How does an antibody grip a surface where oily and charged side chains sit side by side? That is the problem posed by this largely helical site on a DUF3572 domain-containing protein from Kiloniellaceae. Covering nonpolar groups is generally favorable, but any charge or backbone amide stripped of water along the way needs a new partner.

Target sequence: MISEKEQAEQLAASALSWIAQDPDRLGRFLAICGVGPAEIRERVGDPAFMGGILDFLLAHEPDLIEFAEWAGVEPSFPMQIRPALPGGEDYHYS

Starting antibody variable domains: VH: EVQLVESGGGLVQPGGSLRLSCAASEFDFSDYAMSWVRQAPGKGLEWVSVIYTDGSTDYADSVKGRFTISRDNSKNTLYLQMNSLRAEDTGVYYCARDLYLIFFYWGQGTLVTVSS VL: DIQMTQSPSSLSASVGDRVTITCQASQDIRYEVNWYQQKPGKAPKLLIFDTLFSLTGVPSRFSASGSGTDFTFTISSLQPEDIATYYCHQNHSLPVTFGQGTRLEIK

Computed backbone of the complex, before any changes:
């Protein structure tokens, strides 16, 4: 059994791959994070950065729904698992 | 769906001038940096110039002082003014939508031939 | 300026073969290598950027690896539609530069 943190990290890695496939999504993501493409690779080991990837999805419902369909998960799952990564406390109260 | 269509290429004598245009559609043009990349016949690719969203620019050394990149966001159009053309400027000129100097979308190119 | 030395310059292989193209940077560029495919008479097409990320529609037989100065691009099982010239490209620093290309043909 993998932990909720490991599940959240796997989901965030999957989301990153999905974001990178579309240059328009990638551009928006990089602008929000204030990083270039090379920094993504260096940051993927940082749980706070991985939480930020999920936040990108959660901030825009059409992207969230499309990602969920692509990844084969329930659209509610990214919100449910977000608290397992740093900075996710706000989603518990929403 | 992103479309980039270059125009303005042609035959010109050494020392002459040409102005290339790239018409952009199906995306928010003002949100993206844009680059020109060229390819001499039968040769590899060479980056020429970039214009960023804030209007700042960079140039390859081989074209500095001779080429000027510009954009008109109200017309969704990228330009390359080429002056003092030389034979080595001959090639196909591509415009490209640029993200951190990675060229995700390309036009089909316009041919510039500089010959006497 | 960063030079990208690509090899081989040309390559013939049979359908189903594994194909490897290498690219060497003249200095450390971390993972900042991008791979383009150009079919005759067409514009280049980005396949893989930052060594790792594939764009939508790029077949899984295409992959890349490496870091620092030594990079590889691999086609695991060559298909007839893969006939093209392949370019590596660095965006680590200006001026951004390309390798000279590898022309791939089917035997």

Every structure and outcome here comes from computation, and none from laboratory measurement. Residues are numbered sequentially along each chain, not by an antibody numbering scheme. Each mutant is made from, and compared with, the incumbent, meaning the best design so far. The starting design has no reliably predicted position on the target.

Q: What follows from changing F to I at light-chain position 49, in the framework beside CDR-L2?

A: A predicted loss, so the starting design remains the incumbent. A flat aromatic ring gives way to a smaller, branched side chain, but neither version can be placed on the target with confidence, so contacts cannot explain the result.

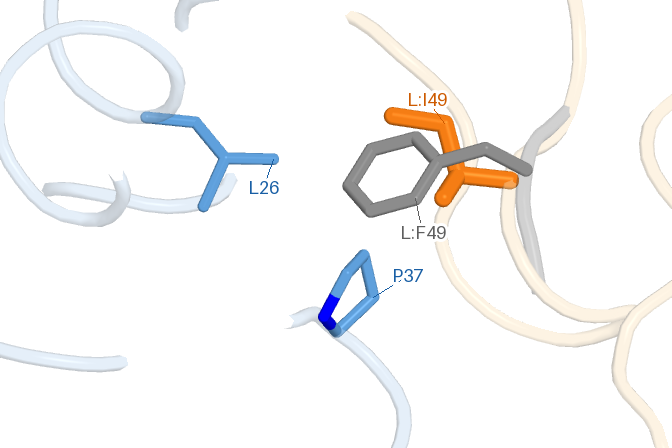
Light-chain F to I at position 49 near target L26 and P37, with the old binder laid onto the new pose, the old side chain gray, the new one orange and target residues blue. The close-ups each come from a single predicted structure, whose polar contacts are dashed; a bond that most other predictions lack is treated as absent in the text.

Q: How does F to M at heavy-chain position 104, in CDR-H3, fare?

A: It brings a predicted loss, and F104 stays. Methionine is hydrophobic too, though flexible and without a ring. The complex is uncertain before and after, leaving the cause open.

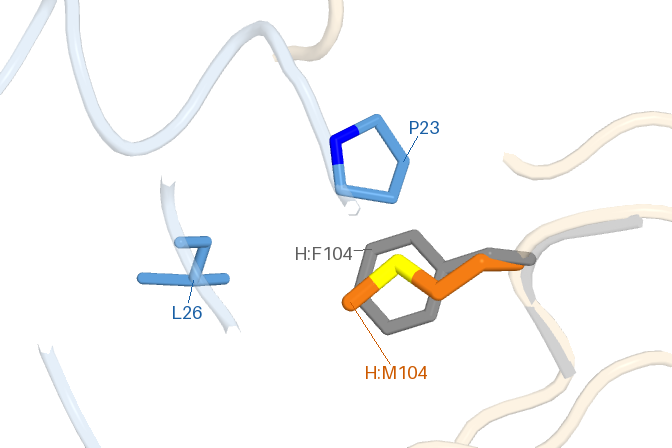
Heavy-chain F to M at position 104, with target P23 and L26.

Q: What about L to F at light-chain position 55, in CDR-L2?

A: The result is a predicted loss. The larger hydrophobic side chain leaves the antibody without a settled placement, and the substitution is dropped.

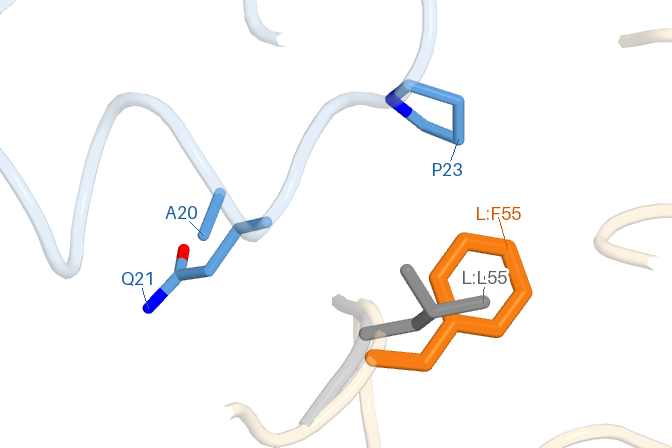
Light-chain L to F at position 55, with target A20, Q21 and P23.

Q: What happens with S to R at light-chain position 54, in the same loop?

A: This mutant shows a predicted loss and is set aside. A long, positive side chain replaces a small polar one, with no trustworthy contacts to interpret for either.

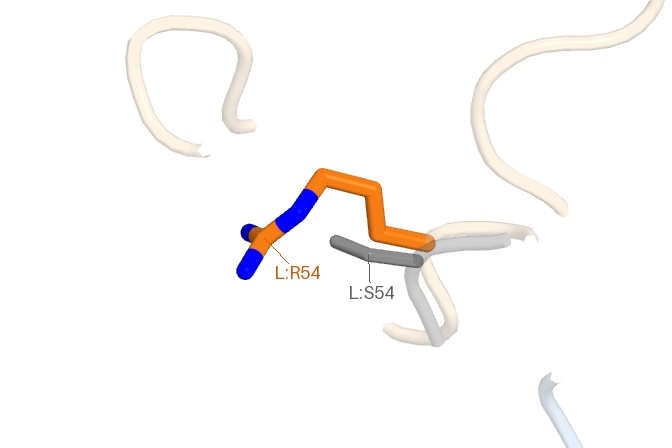
Light-chain S to R at position 54, with no target residue close enough to draw.

Q: What does T to R at light-chain position 56, also in CDR-L2, do?

A: It gives a large predicted gain and becomes the incumbent. Where the threonine version has no dependable placement, this one has a defined interface. Light-chain R56 lies against target Q21, their backbones share a hydrogen bond, and the arginine forms a salt bridge with target D22. Its reach and charge plausibly help anchor the loop, despite possible repulsion from nearby target R25.

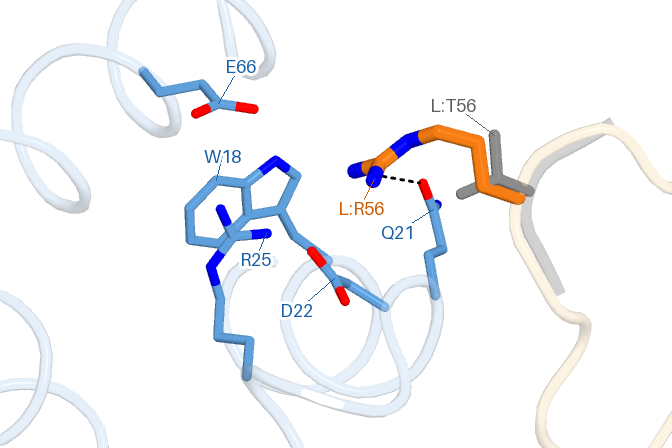
Light-chain T to R at position 56, with target W18, Q21, D22, R25 and E66.

Q: With that arginine in place, what comes of L to K at heavy-chain position 99, in CDR-H3?

A: A large predicted loss, so leucine stays. Heavy-chain L99 rests against target L26 and G27, whereas the lysine mutant can no longer be placed reliably. The likely problem is that this nonpolar patch offers nothing to compensate a buried charge.

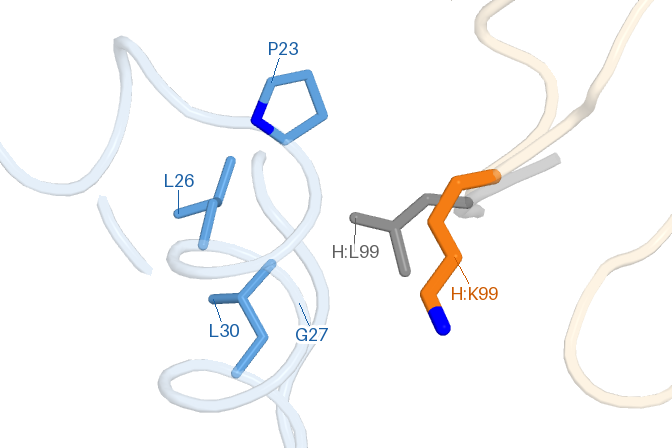
Heavy-chain L to K at position 99, with target P23, L26, G27 and L30.

Q: How does L to Y at light-chain position 52, in CDR-L2, compare?

A: The prediction is essentially unchanged, and the incumbent stands. Both side chains lean against target R41, suggesting that either can cover it. Light-chain D50 picks up a hydrogen bond to the backbone of target A38, without evident overall benefit.

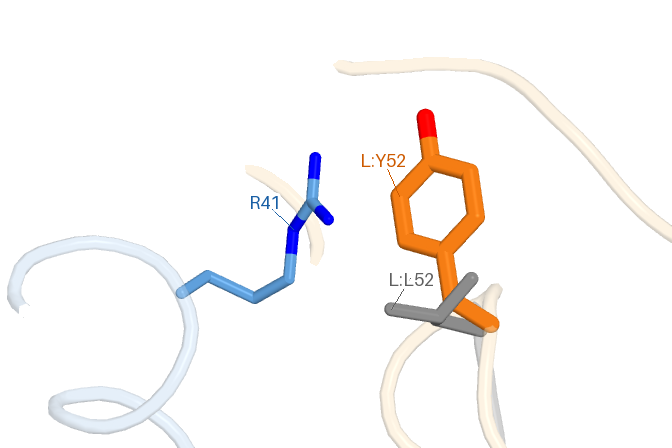
Light-chain L to Y at position 52, with target R41.

Q: And T to V at neighboring light-chain position 51?

A: Neither a gain nor a loss is predicted, so threonine is kept. It only grazes target R41, and the similarly sized valine makes no lasting target contact, which suggests a peripheral position. Elsewhere, light-chain D50 gains the hydrogen bond to target A38, while heavy-chain L99 loses touch with target G27.

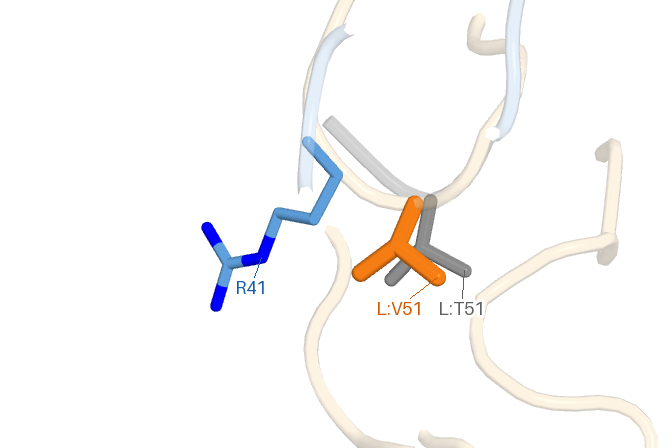
Light-chain T to V at position 51, with target R41.

Q: What is the effect of Y to W at heavy-chain position 100, in CDR-H3?

A: A predicted loss leaves the incumbent in place. Tyrosine lies across target L30, G36 and P37 and hydrogen-bonds to the backbone of target V35. Tryptophan keeps target L30 and P37 and reaches L26 and G27, but gives up G36 and the hydrogen bond. Meanwhile, heavy-chain L99 loses target L26 and G27, and heavy-chain F104 loses target L26. The bigger ring appears to displace its own neighbors while sacrificing a polar anchor.

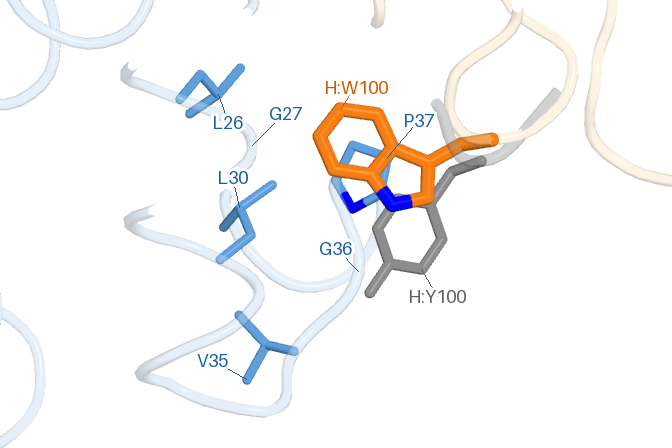
Heavy-chain Y to W at position 100, with target L26, G27, L30, V35, G36 and P37.

Q: What follows from F to I at light-chain position 53, in CDR-L2?

A: The predicted loss is large, and the mutant is discarded. Phenylalanine covers a hydrophobic patch formed by target L16, A20 and I40, while with isoleucine the whole placement becomes uncertain. Hydrophobicity alone seems insufficient, perhaps because a short, branched side chain cannot span the patch.

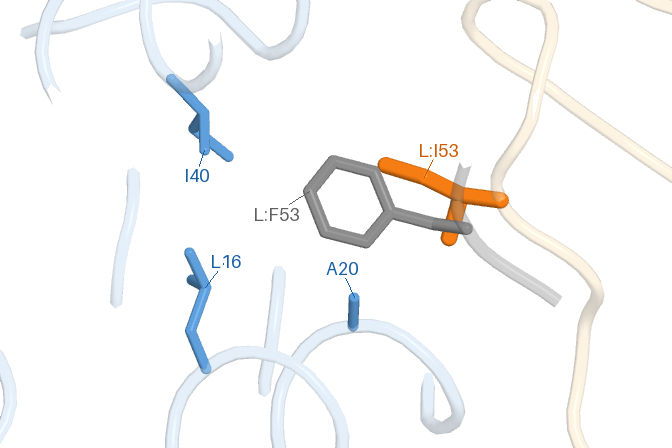
Light-chain F to I at position 53, with target L16, A20 and I40.

Q: What follows from F to W at light-chain position 53?

A: A predicted gain makes this the incumbent, with light-chain W53 joining R56. Tryptophan retains target L16 and A20 and exchanges I40 for S17. Taken with the isoleucine result, this suggests that a broad aromatic face suits this side of the target helix.

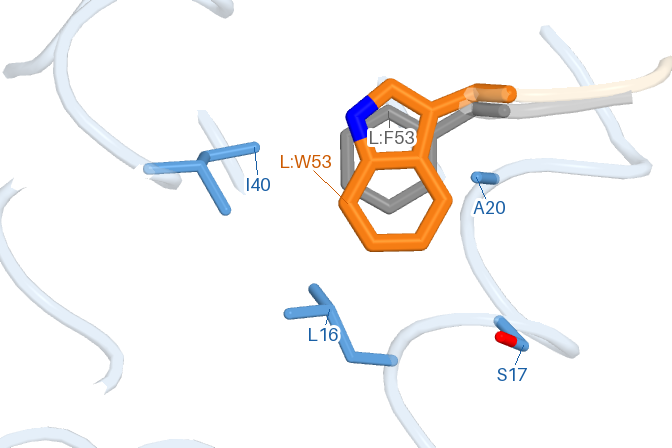
Light-chain F to W at position 53, with target L16, S17, A20 and I40.

Q: How does Y to S at light-chain position 31, in CDR-L1, fare?

A: It comes out about level in the prediction and is not carried forward. Tyrosine sits against target R41, and serine keeps that contact while adding a hydrogen bond to it. The new bond may simply offset the removal of the ring.

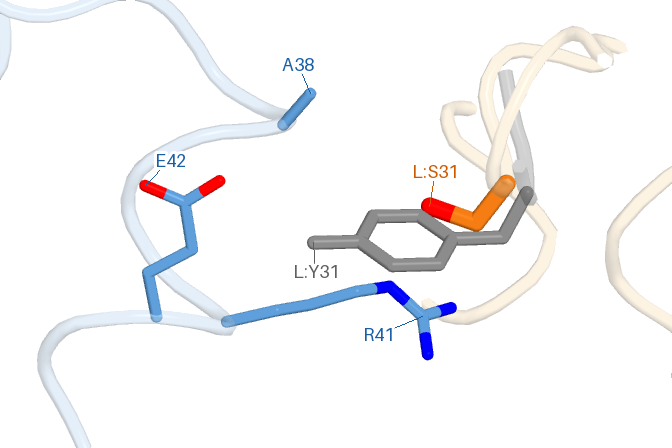
Light-chain Y to S at position 31, with target A38, R41 and E42.

Q: What happens with D to F at light-chain position 50, in CDR-L2?

A: A large predicted loss follows, and aspartate stays. Light-chain D50 engages target R41 through a salt bridge and a hydrogen bond from its own backbone. The phenylalanine mutant has no convincing bound arrangement, plausibly because a bulky, uncharged ring replaces the arginine's polar partner.

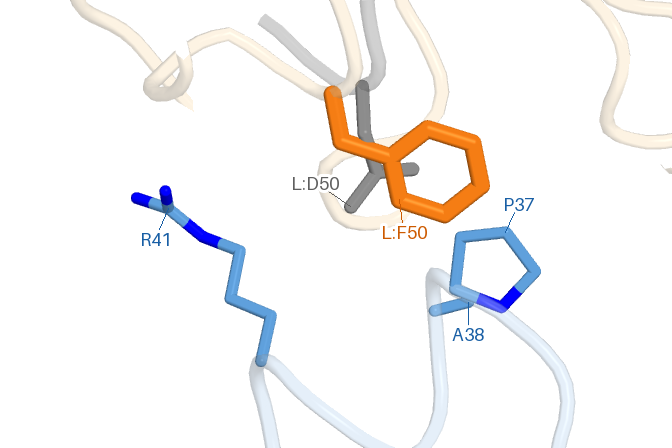
Light-chain D to F at position 50, with target P37, A38 and R41.

Q: What does Y to W at light-chain position 31 do?

A: It yields a predicted gain and joins light-chain W53 and R56 in the incumbent. Whereas tyrosine contacts only target R41, tryptophan spreads over A38, R41 and E42 and hydrogen-bonds to the A38 backbone. Light-chain D50 also gains contact with target P37 and its own bond to the A38 backbone. The indole probably helps by combining a wide surface with a hydrogen-bond donor.

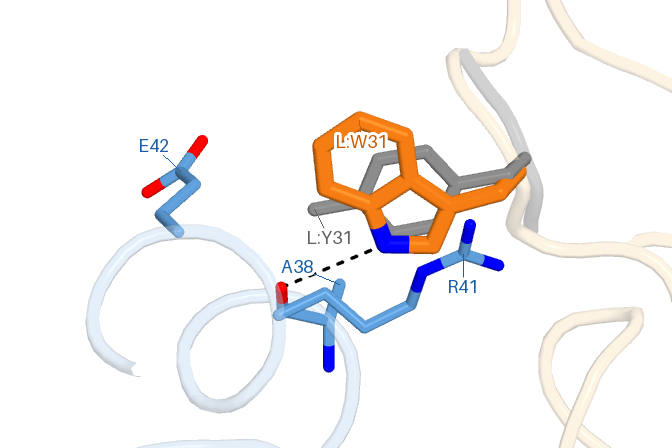
Light-chain Y to W at position 31, with target A38, R41 and E42.

Q: What comes of D to Y at light-chain position 50?

A: The mutant suffers a large predicted loss and is dropped. Tyrosine preserves the contact with target P37 and the bond from its own backbone to target R41, but merely touches target A38 where aspartate hydrogen-bonds to it. Heavy-chain L99 loses target G27, and heavy-chain Y100 loses both its contact and its hydrogen bond with target V35. New contacts from light-chain W53 to target I40 and R41, and a restored salt bridge from light-chain R56 to target D22, do not compensate. Both aromatic substitutions point to a need for a small, probably acidic side chain here.

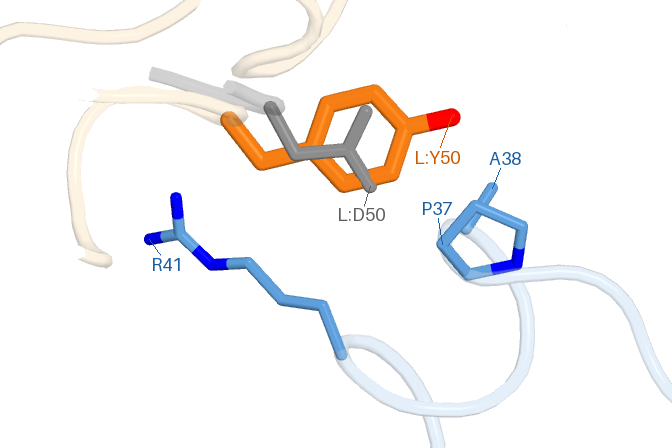
Light-chain D to Y at position 50, with target P37, A38 and R41.

Q: How does Y to H at heavy-chain position 32, in CDR-H1, compare?

A: There is a predicted gain, and the mutant takes over as incumbent. Tyrosine hydrogen-bonds to target D24, which histidine only brushes. Heavy-chain L99 also loses contact with target G27 and L30, and heavy-chain Y100 no longer nestles against target V35, though their hydrogen bond survives. These changes do not explain the gain.

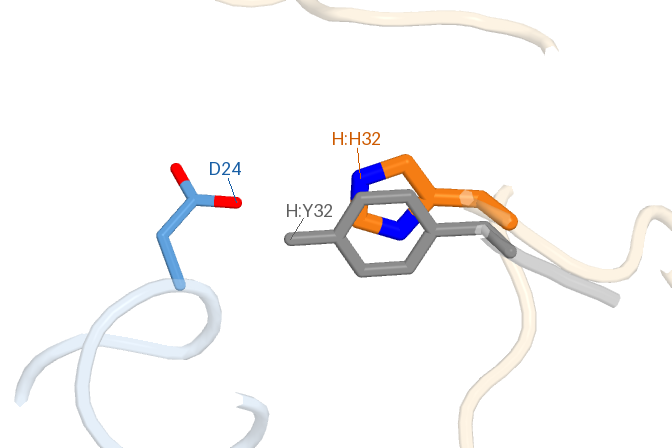
Heavy-chain Y to H at position 32, with target D24.

Q: What about D to I at heavy-chain position 28, also in CDR-H1?

A: The prediction hardly moves, and aspartate is retained. Neither residue makes a persistent contact with the target, which may be why so different a side chain matters so little.

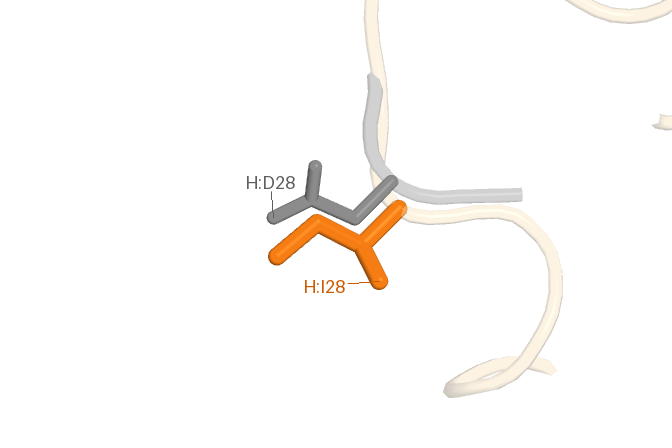
Heavy-chain D to I at position 28, with no target residue close enough to draw.

Q: What is the effect of F to Q at heavy-chain position 104?

A: It causes a large predicted loss, so the incumbent holds. Phenylalanine presses against target P23 and L26, and with glutamine the antibody's placement becomes unreliable. A polar amide is probably a poor match for these nonpolar residues. The earlier loss with methionine, though seen in an uncertain complex, hints that the ring matters too.

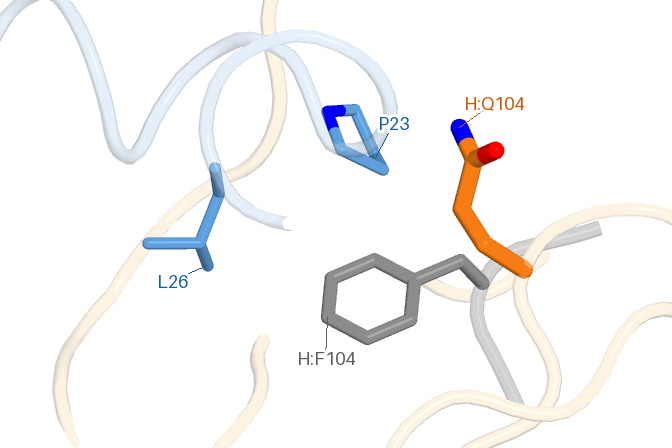
Heavy-chain F to Q at position 104, with target P23 and L26.

The best design overall carries light-chain Y to W at position 31, F to W at position 53 and T to R at position 56, together with heavy-chain Y to H at position 32. It shows a large predicted gain over the start, and its interface is modelled with confidence.

Final sequences: VH: EVQLVESGGGLVQPGGSLRLSCAASEFDFSDHAMSWVRQAPGKGLEWVSVIYTDGSTDYADSVKGRFTISRDNSKNTLYLQMNSLRAEDTGVYYCARDLYLIFFYWGQGTLVTVSS VL: DIQMTQSPSSLSASVGDRVTITCQASQDIRWEVNWYQQKPGKAPKLLIFDTLWSLRGVPSRFSASGSGTDFTFTISSLQPEDIATYYCHQNHSLPVTFGQGTRLEIK

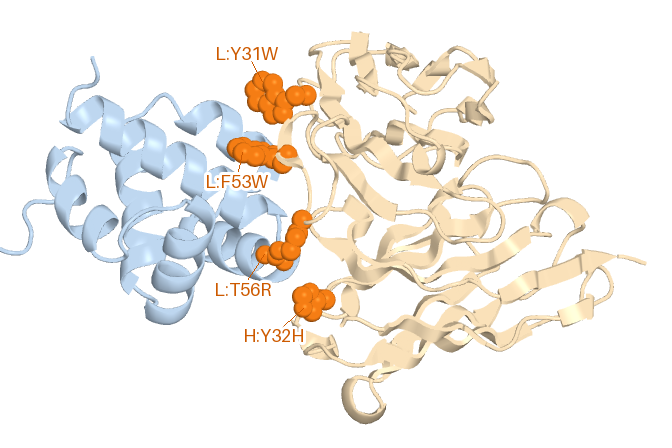
The whole final complex, with the target pale blue, the binder pale orange and side chains that differ from the start as orange spheres.

The predictions favor hydrophobic, mostly aromatic cover for the target's nonpolar surface. Heavy-chain L99 and F104 and light-chain F49 gather around target L26, while heavy-chain F104 and Y105 and light-chain L55 meet target P23. Tryptophan is the preferred residue among those tried at light-chain position 53, over target L16, S17 and A20, and at light-chain position 31, over target A38, R41 and E42. At heavy-chain position 100, the preference is for tyrosine, with its hydrogen bond to the target V35 backbone.

They also favor well-placed polar groups. Light-chain D50 hydrogen-bonds with target A38 and R41, and light-chain R56 holds target Q21, although its salt bridge to target D22 is absent from the final model. Heavy-chain R97 pairs with target D24, and light-chain R30 with target E39 and E42, though no substitution tests these salt bridges. Histidine is favored over tyrosine at heavy-chain position 32, for reasons that remain unclear.

On these predictions, the things to avoid are charged or polar side chains at heavy-chain positions 99 and 104, removal of the ring at light-chain position 49 or 53, and aromatic bulk at light-chain position 50. Larger side chains are also disfavored at heavy-chain position 100 and light-chain positions 54 and 55, so extra size seems useful only where it fits the target without disturbing neighboring contacts.